# A nanobody against a carboxymuconolactone decarboxylase-like protein

The target is a carboxymuconolactone decarboxylase-like domain-containing protein from Flavobacteriaceae, possibly just one domain of it.

Target sequence: MKTTTGHVNTSVEIRQLELVRLRIGYINECPFAINLHYNELKSLGETDYKLLLVSVWREAPHFSEKEIALFTLTDYIISYENDMRPENVFALLKPHFNKEQITTLTQVVKQIDLWTRSIKHLKLITTCKNKVTKNVVI

Starting nanobody: QVQLQESGGGLVQAGGSLRLSCAASGSISSGDVMGWYRQAPGKEREFVAAINGVGQTAYADSVKGRFTISRDNAKNTVYLQMNSLKPEDTAVYYCAVRSPSGSGRIYWGQGTQVTVSS

Here is the predicted structure of the unmutated complex.
């Protein structure tokens, strides 16, 4: 009797979802989303320096090929400074994500994009307590 | 097309303090990461501190607790308060700005000398 162990993994790791959410927080300049997802990633063991560099990931050597694919997809979906053809985007993703995972990531990107834009337009200023905000003079 | 001008360097006794400033010309957003790097004679440039527009910071282990980075978004200026200075902090300190734009350019200042005598 053979057991089937070849489930298609449709789940995306929490850390990957939080990276997408943080990236969109930076793109949409939403302080609430930035603080929320930054702190979640810190609790998962990420360093401050790496998380600061998510806003500028293209120029930072601190990200894996999988993380680069993740940010490429994120920026592509919301058309943020994106000149890439769809086939080139998917070529970066195929070694790291299956079709179902890409669908999940696309849905998450669209959801957080809408949410962060809604918060910003309603001018909801939610202070996520952390030490970082104390160093900015406004 | 960001231009950066550092100031505030100089000669100081060990245990003393200095405050570096870096004014940026041009457009700076909350997604930009502003920071400080340093290069001692004969060594590679190393990270010192960074800050984004919402006040999240990172520090090199060698300066944690002694240096504080801060940012005035209205003035497009980043500051580095350096306390309890040691001779090993002697270096040229460079301001840097990293933009989230697709160009990916790092903009560097010309540097300001910090010398800590024993």

The site is mostly helical, drawing on target residues from Tyr26 to Asn39 and from Asp48 to Glu59, plus a loop carrying Tyr80 and Glu81. Numbering is sequential along each chain and follows no antibody scheme. All structures and outcomes here come from computation, so they are plausible predictions that no measurement has checked.

## CDR3 and the surface around target Val56

The first variant puts valine in place of Pro100 in CDR3, and the modelled interface improves. Proline rests against target Ser55, whereas valine only grazes Ser55, Val56, Tyr80 and Glu81. These contacts do not explain the gain, though removing the proline ring may free the backbone. This variant becomes the current lead.

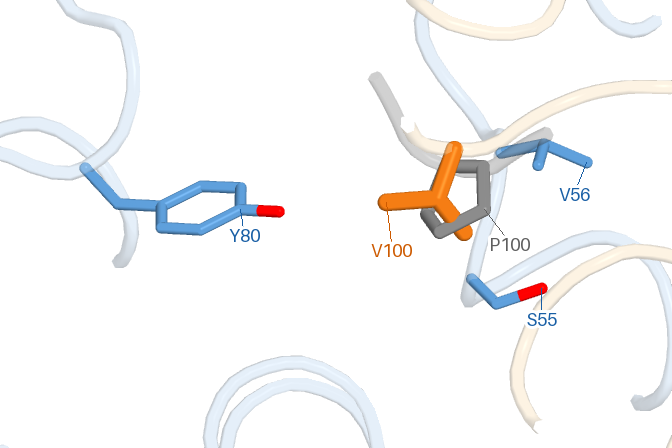
Valine (orange) in place of Pro100 (gray), with target Ser55, Val56 and Tyr80 (blue). Here and below, any dashes link polar atoms that lie close in one sampled model; some don't hold up in repeat predictions, and the text doesn't count them.

With phenylalanine in place of Arg98, also in CDR3, the modelled interface improves again. Arginine lies against target Val56 and hydrogen-bonds to the Glu59 backbone; the ring instead covers Leu52, Leu53 and Val56, probably a better match for this hydrophobic patch. Binder Ser29 and Ser30 gain contacts with target Glu29, and binder Val33 with target Leu52, while contacts with target Ser55 and Ile34 are lost. Phe98 joins Val100 in the current lead.

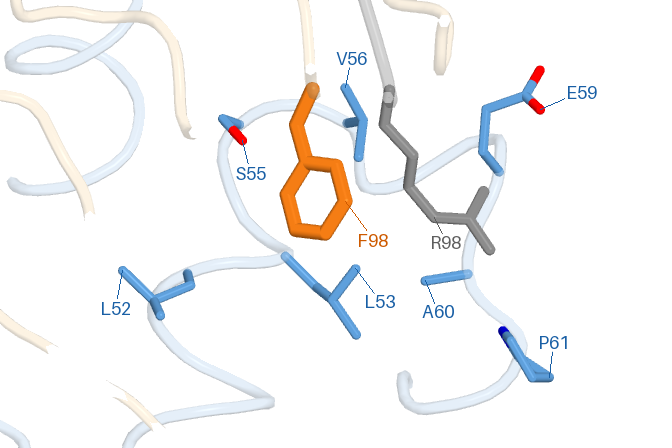
Phenylalanine in place of Arg98, with target Leu52, Leu53, Val56 and Glu59.

Proline in place of Gly102 in CDR3 leaves the modelled interface about the same. Both residues only brush target Tyr80 and Glu81, with proline also nearing Arg58. A new hydrogen bond from binder Asn52 to target Tyr26 may offset losses at target Glu29 and Val137. The current lead keeps glycine.

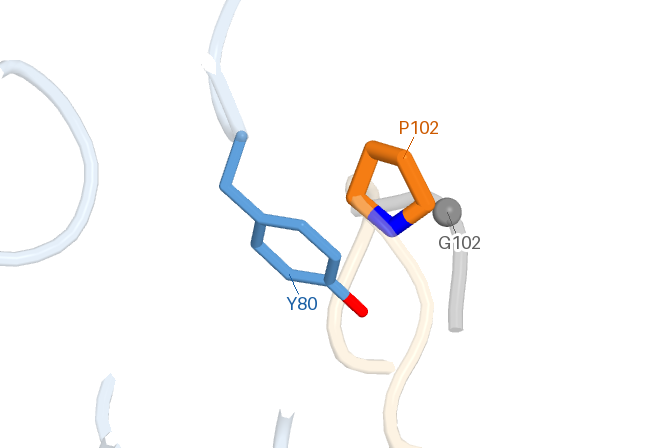
Proline in place of Gly102, with target Tyr80.

Further along CDR3, leucine in place of Arg105 makes the modelled interface deteriorate sharply. Arginine lightly touches target Val56 and Glu59, leucine only Val56, and binder Phe98 loses target Leu52. The positive charge may matter near acidic Glu59 even without close contact. Arginine stays.

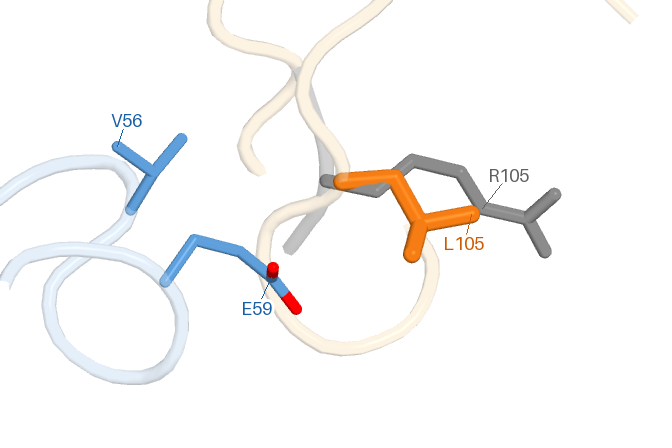
Leucine in place of Arg105, with target Val56 and Glu59.

## Contacts across the three loops

With tyrosine in place of Gln56 in CDR2, the modelled interface deteriorates greatly. Both residues hydrogen-bond to target Asn35 and Asn39 and lean on Tyr38, and tyrosine adds packing against Asn35 and Val132. The local contacts give no reason for the decline, although binder Phe98 again loses target Leu52. The edit is dropped.

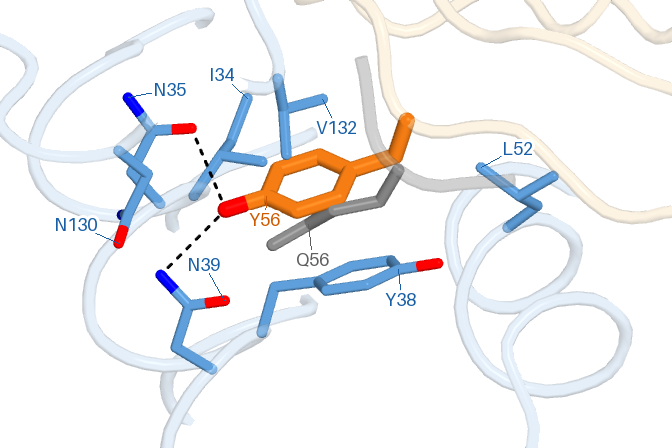
Tyrosine in place of Gln56, with target Asn35, Tyr38, Asn39 and Val132.

Histidine in place of Gly31 in CDR1 leaves the modelled interface essentially unchanged. Glycine hardly meets the target, while histidine settles against its Glu29 and Pro31. Binder Ser29 and Ser30 lose contacts with that same glutamate, so the exchange may be roughly even. Glycine is retained.

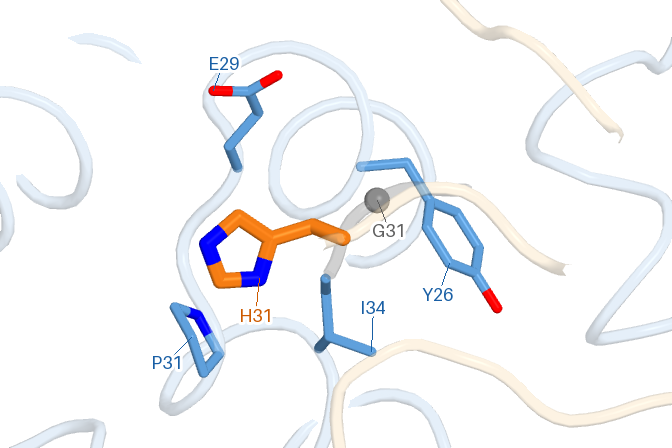
Histidine in place of Gly31, with target Tyr26, Glu29, Pro31 and Ile34.

Back in CDR3, a variant has threonine in place of Ser99, and the modelled interface deteriorates. Either residue only skims target Ser55 and Val56, but hydrogen bonds to target Glu29, Asn39 and Val137 disappear elsewhere. The branched side chain may nudge the loop and alter how the binder sits. Serine stays.

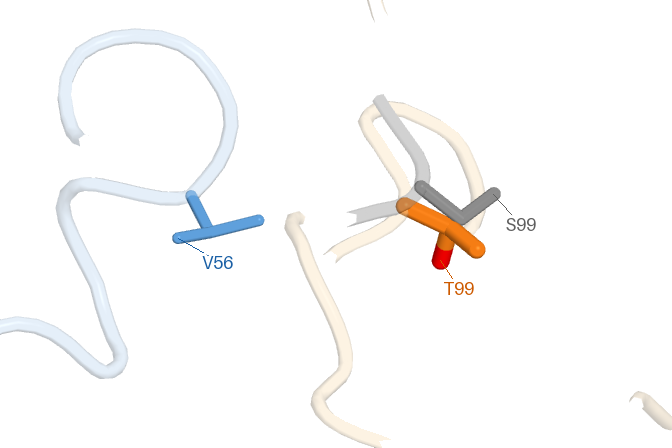
Threonine in place of Ser99, with target Val56.

Aspartate in place of Gly31 in CDR1 causes the modelled interface to deteriorate severely. Glycine sits near target Tyr26, Glu29, Ile34 and Ser55, but this variant cannot be placed reliably. Since the larger histidine is tolerated, repulsion from Glu29 is a likelier cause than size. The edit is discarded.

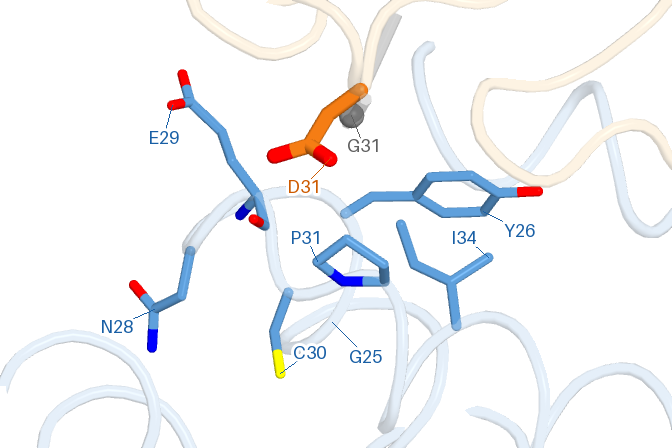
Aspartate in place of Gly31, laid onto the earlier design's pose, with target Tyr26, Glu29, Pro31 and Ile34.

## Around target Leu52

When CDR3 carries valine in place of Phe98, the modelled interface deteriorates steeply. The ring spans target Leu52, Leu53 and Val56, whereas the valine variant has no dependable arrangement on the target. Valine is hydrophobic too, but probably too short to cover the patch. Phenylalanine remains.

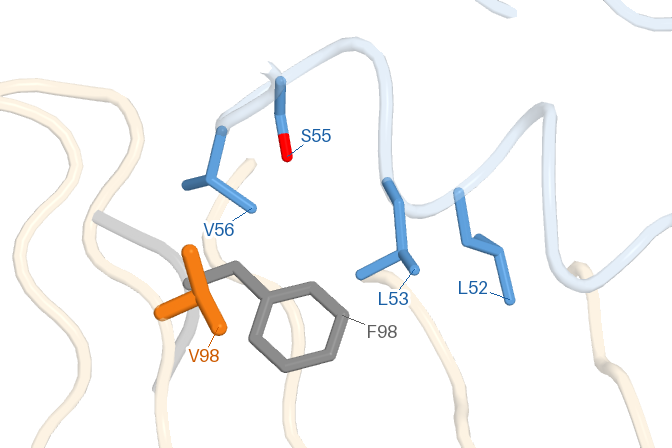
Valine in place of Phe98, with target Leu52, Leu53, Ser55 and Val56.

Leucine in place of Val33 in CDR1 also makes the modelled interface deteriorate greatly. Both side chains press against target Leu52, but the binder shifts. Its Val54 gains target Ile34, while its Ser29 and Ser30 lose their hold on target Glu29. The extra length seems to displace CDR1, and valine stays.

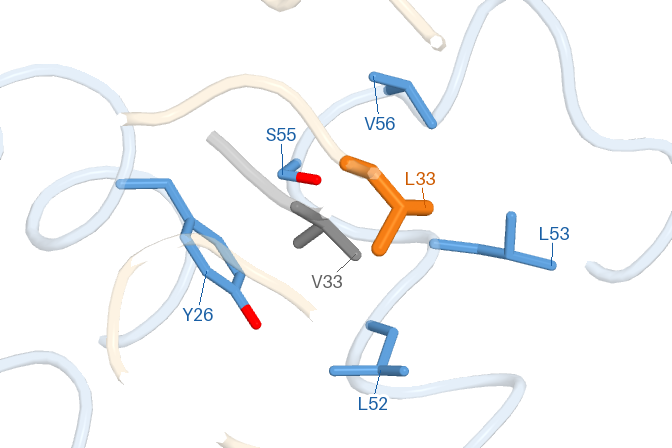
Leucine in place of Val33, with target Tyr26, Leu52, Leu53 and Val56.

With tryptophan in place of Ile51 in CDR2, the modelled interface deteriorates sharply. Neither residue does more than graze target Leu52, yet hydrogen bonds from binder Ser30 to target Glu29 and from binder Arg71 to target Val137 vanish. The bulky ring may disturb the surrounding structure. Isoleucine is kept.

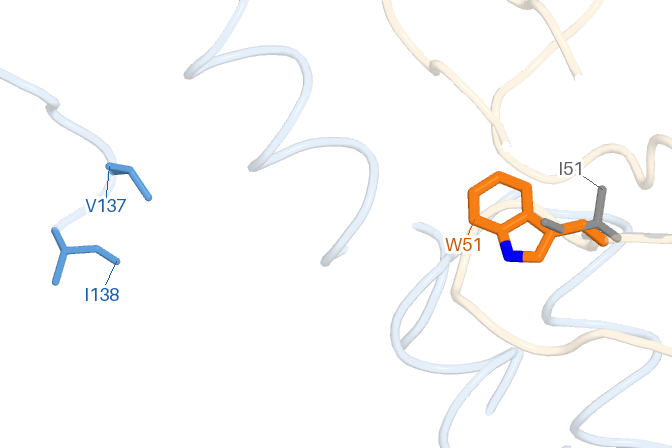
Tryptophan in place of Ile51, with target Val137 and Ile138.

## CDR3 between target Val56 and Tyr80

Asparagine goes in place of Gly104 in CDR3, and the modelled interface deteriorates. Glycine lies loosely beside target Val56 and Glu59. Asparagine brushes a wider polar surface, including target Arg23, Arg58 and Glu81, without engaging it, and binder Phe98 loses target Leu52. The loop may need glycine's flexibility here, which the current lead retains.

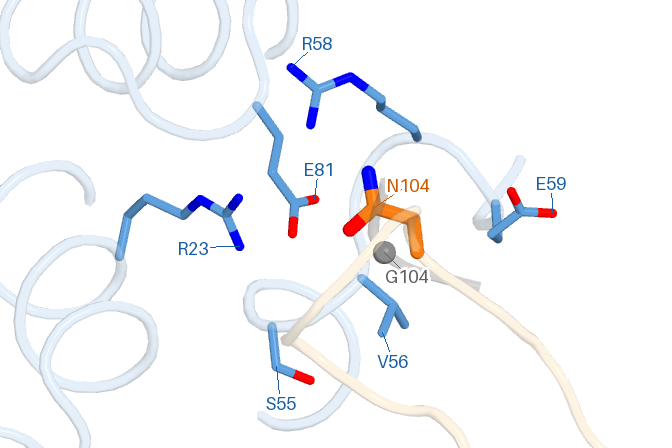
Asparagine in place of Gly104, with target Arg23, Arg58, Glu59 and Glu81.

With lysine in place of Phe98 in CDR3, the modelled interface deteriorates heavily. Lysine keeps target Val56 but gives up Leu52 and Leu53, and binder Ile106 loses its packing against Val56. As with arginine, a flexible charged chain seems to suit this patch less than a ring does. The edit is dropped.

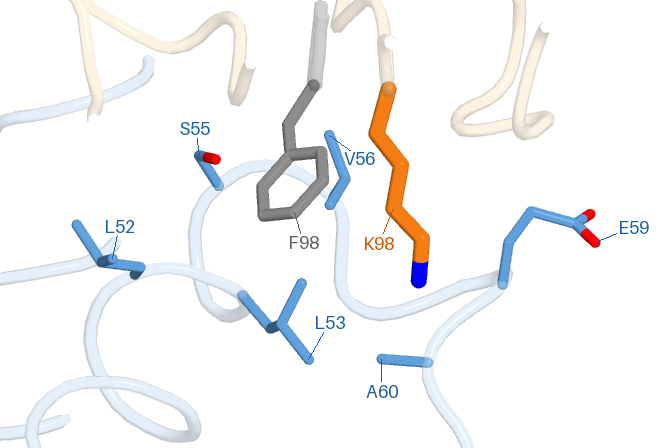
Lysine in place of Phe98, with target Leu52, Leu53, Val56 and Glu59.

Another CDR3 variant has glycine in place of Ser103, and the modelled interface improves. Serine makes faint contact with target Arg58 and Glu81, glycine with Tyr80 and Glu81. The gain seems to come through binder neighbours: Val100 now rests on target Tyr80, and the Gly104 backbone hydrogen-bonds to it, perhaps because the loop bends more freely. Binder Arg71 loses its backbone bond to target Val137. Gly103 enters the current lead.

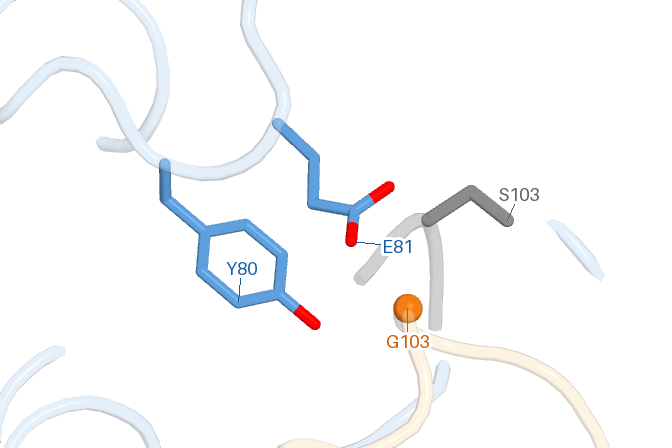
Glycine in place of Ser103, with target Tyr80 and Glu81.

## CDR2 facing target Leu52

Arginine in place of Asn52 in CDR2 makes the modelled interface deteriorate drastically. Asparagine fits against target Leu52, while the arginine variant yields no trustworthy pose. A long, charged side chain is probably hard to accommodate here. Asparagine stays.

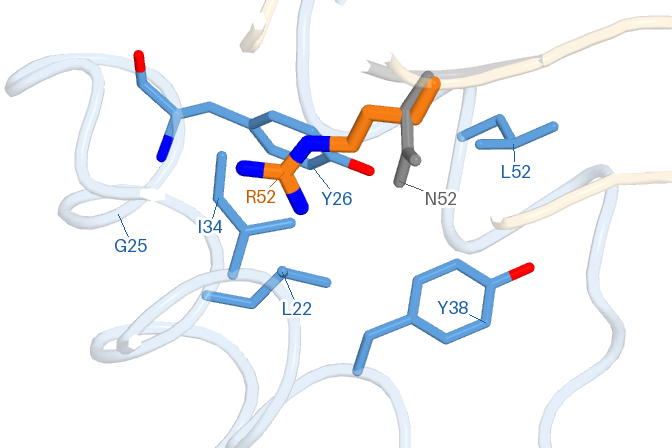
Arginine in place of Asn52, laid onto the earlier design's pose, with target Tyr26, Ile34, Tyr38 and Leu52.

With tyrosine in place of Ala50, also in CDR2, the modelled interface deteriorates severely. Alanine only just reaches target Leu52, and the tyrosine variant's placement is uncertain. Light contact need not mean spare room, and the ring probably crowds the interface. Alanine remains.

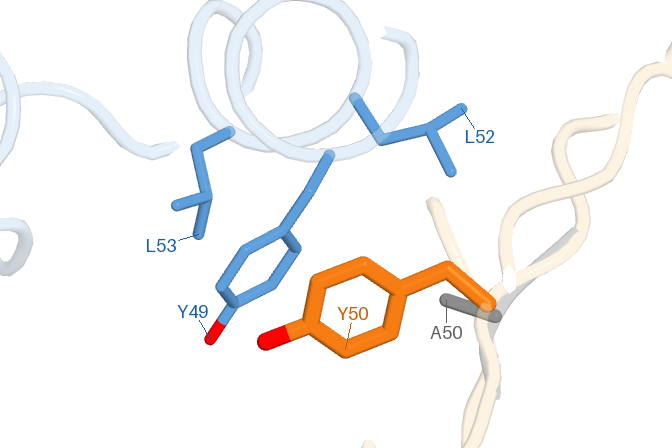
Tyrosine in place of Ala50, laid onto the earlier design's pose, with target Tyr49, Leu52 and Leu53.

## The whole interface

The best design overall carries Phe98, Val100 and Gly103. Its modelled interface improves greatly on the start and is predicted with confidence.

Final sequence: QVQLQESGGGLVQAGGSLRLSCAASGSISSGDVMGWYRQAPGKEREFVAAINGVGQTAYADSVKGRFTISRDNAKNTVYLQMNSLKPEDTAVYYCAVFSVSGGGRIYWGQGTQVTVSS

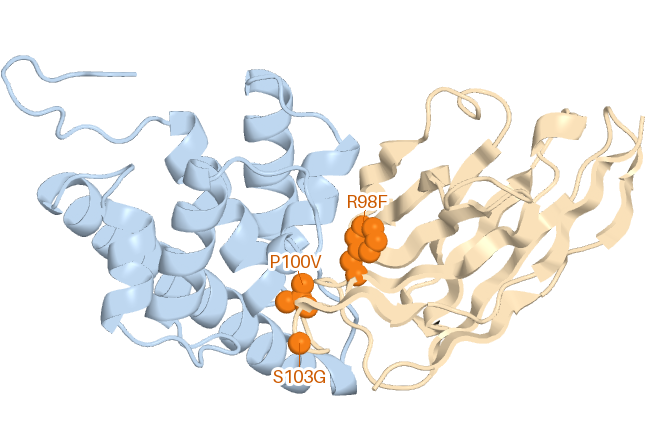
The final complex, with the target pale blue, the binder pale orange and side chains that differ from the start as orange spheres.

The predictions favor an aromatic ring at binder position 98, covering target Leu52, Leu53 and Val56. They also favor valine at 100, which in the final design meets target Tyr26, Ile27, Ser55 and Tyr80, along with glycines at 103 and 104 and arginine at 105. Binder Ile106 adds contacts with target Val56 and Glu59.

Around this core, the favored binder keeps compact Val33, Ala50 and Asn52 beside target Leu52. Its Ser29 and Ser30 hydrogen-bond to target Glu29, its Gln56 to target Asn35 and Asn39, and its unedited framework aromatics Tyr37 and Phe47 engage target Tyr49.

The predictions argue against a short or positively charged residue at binder position 98, a negative charge at 31, leucine at 105, and extra bulk at 33, 50, 51, 52, 56, 99 or 104.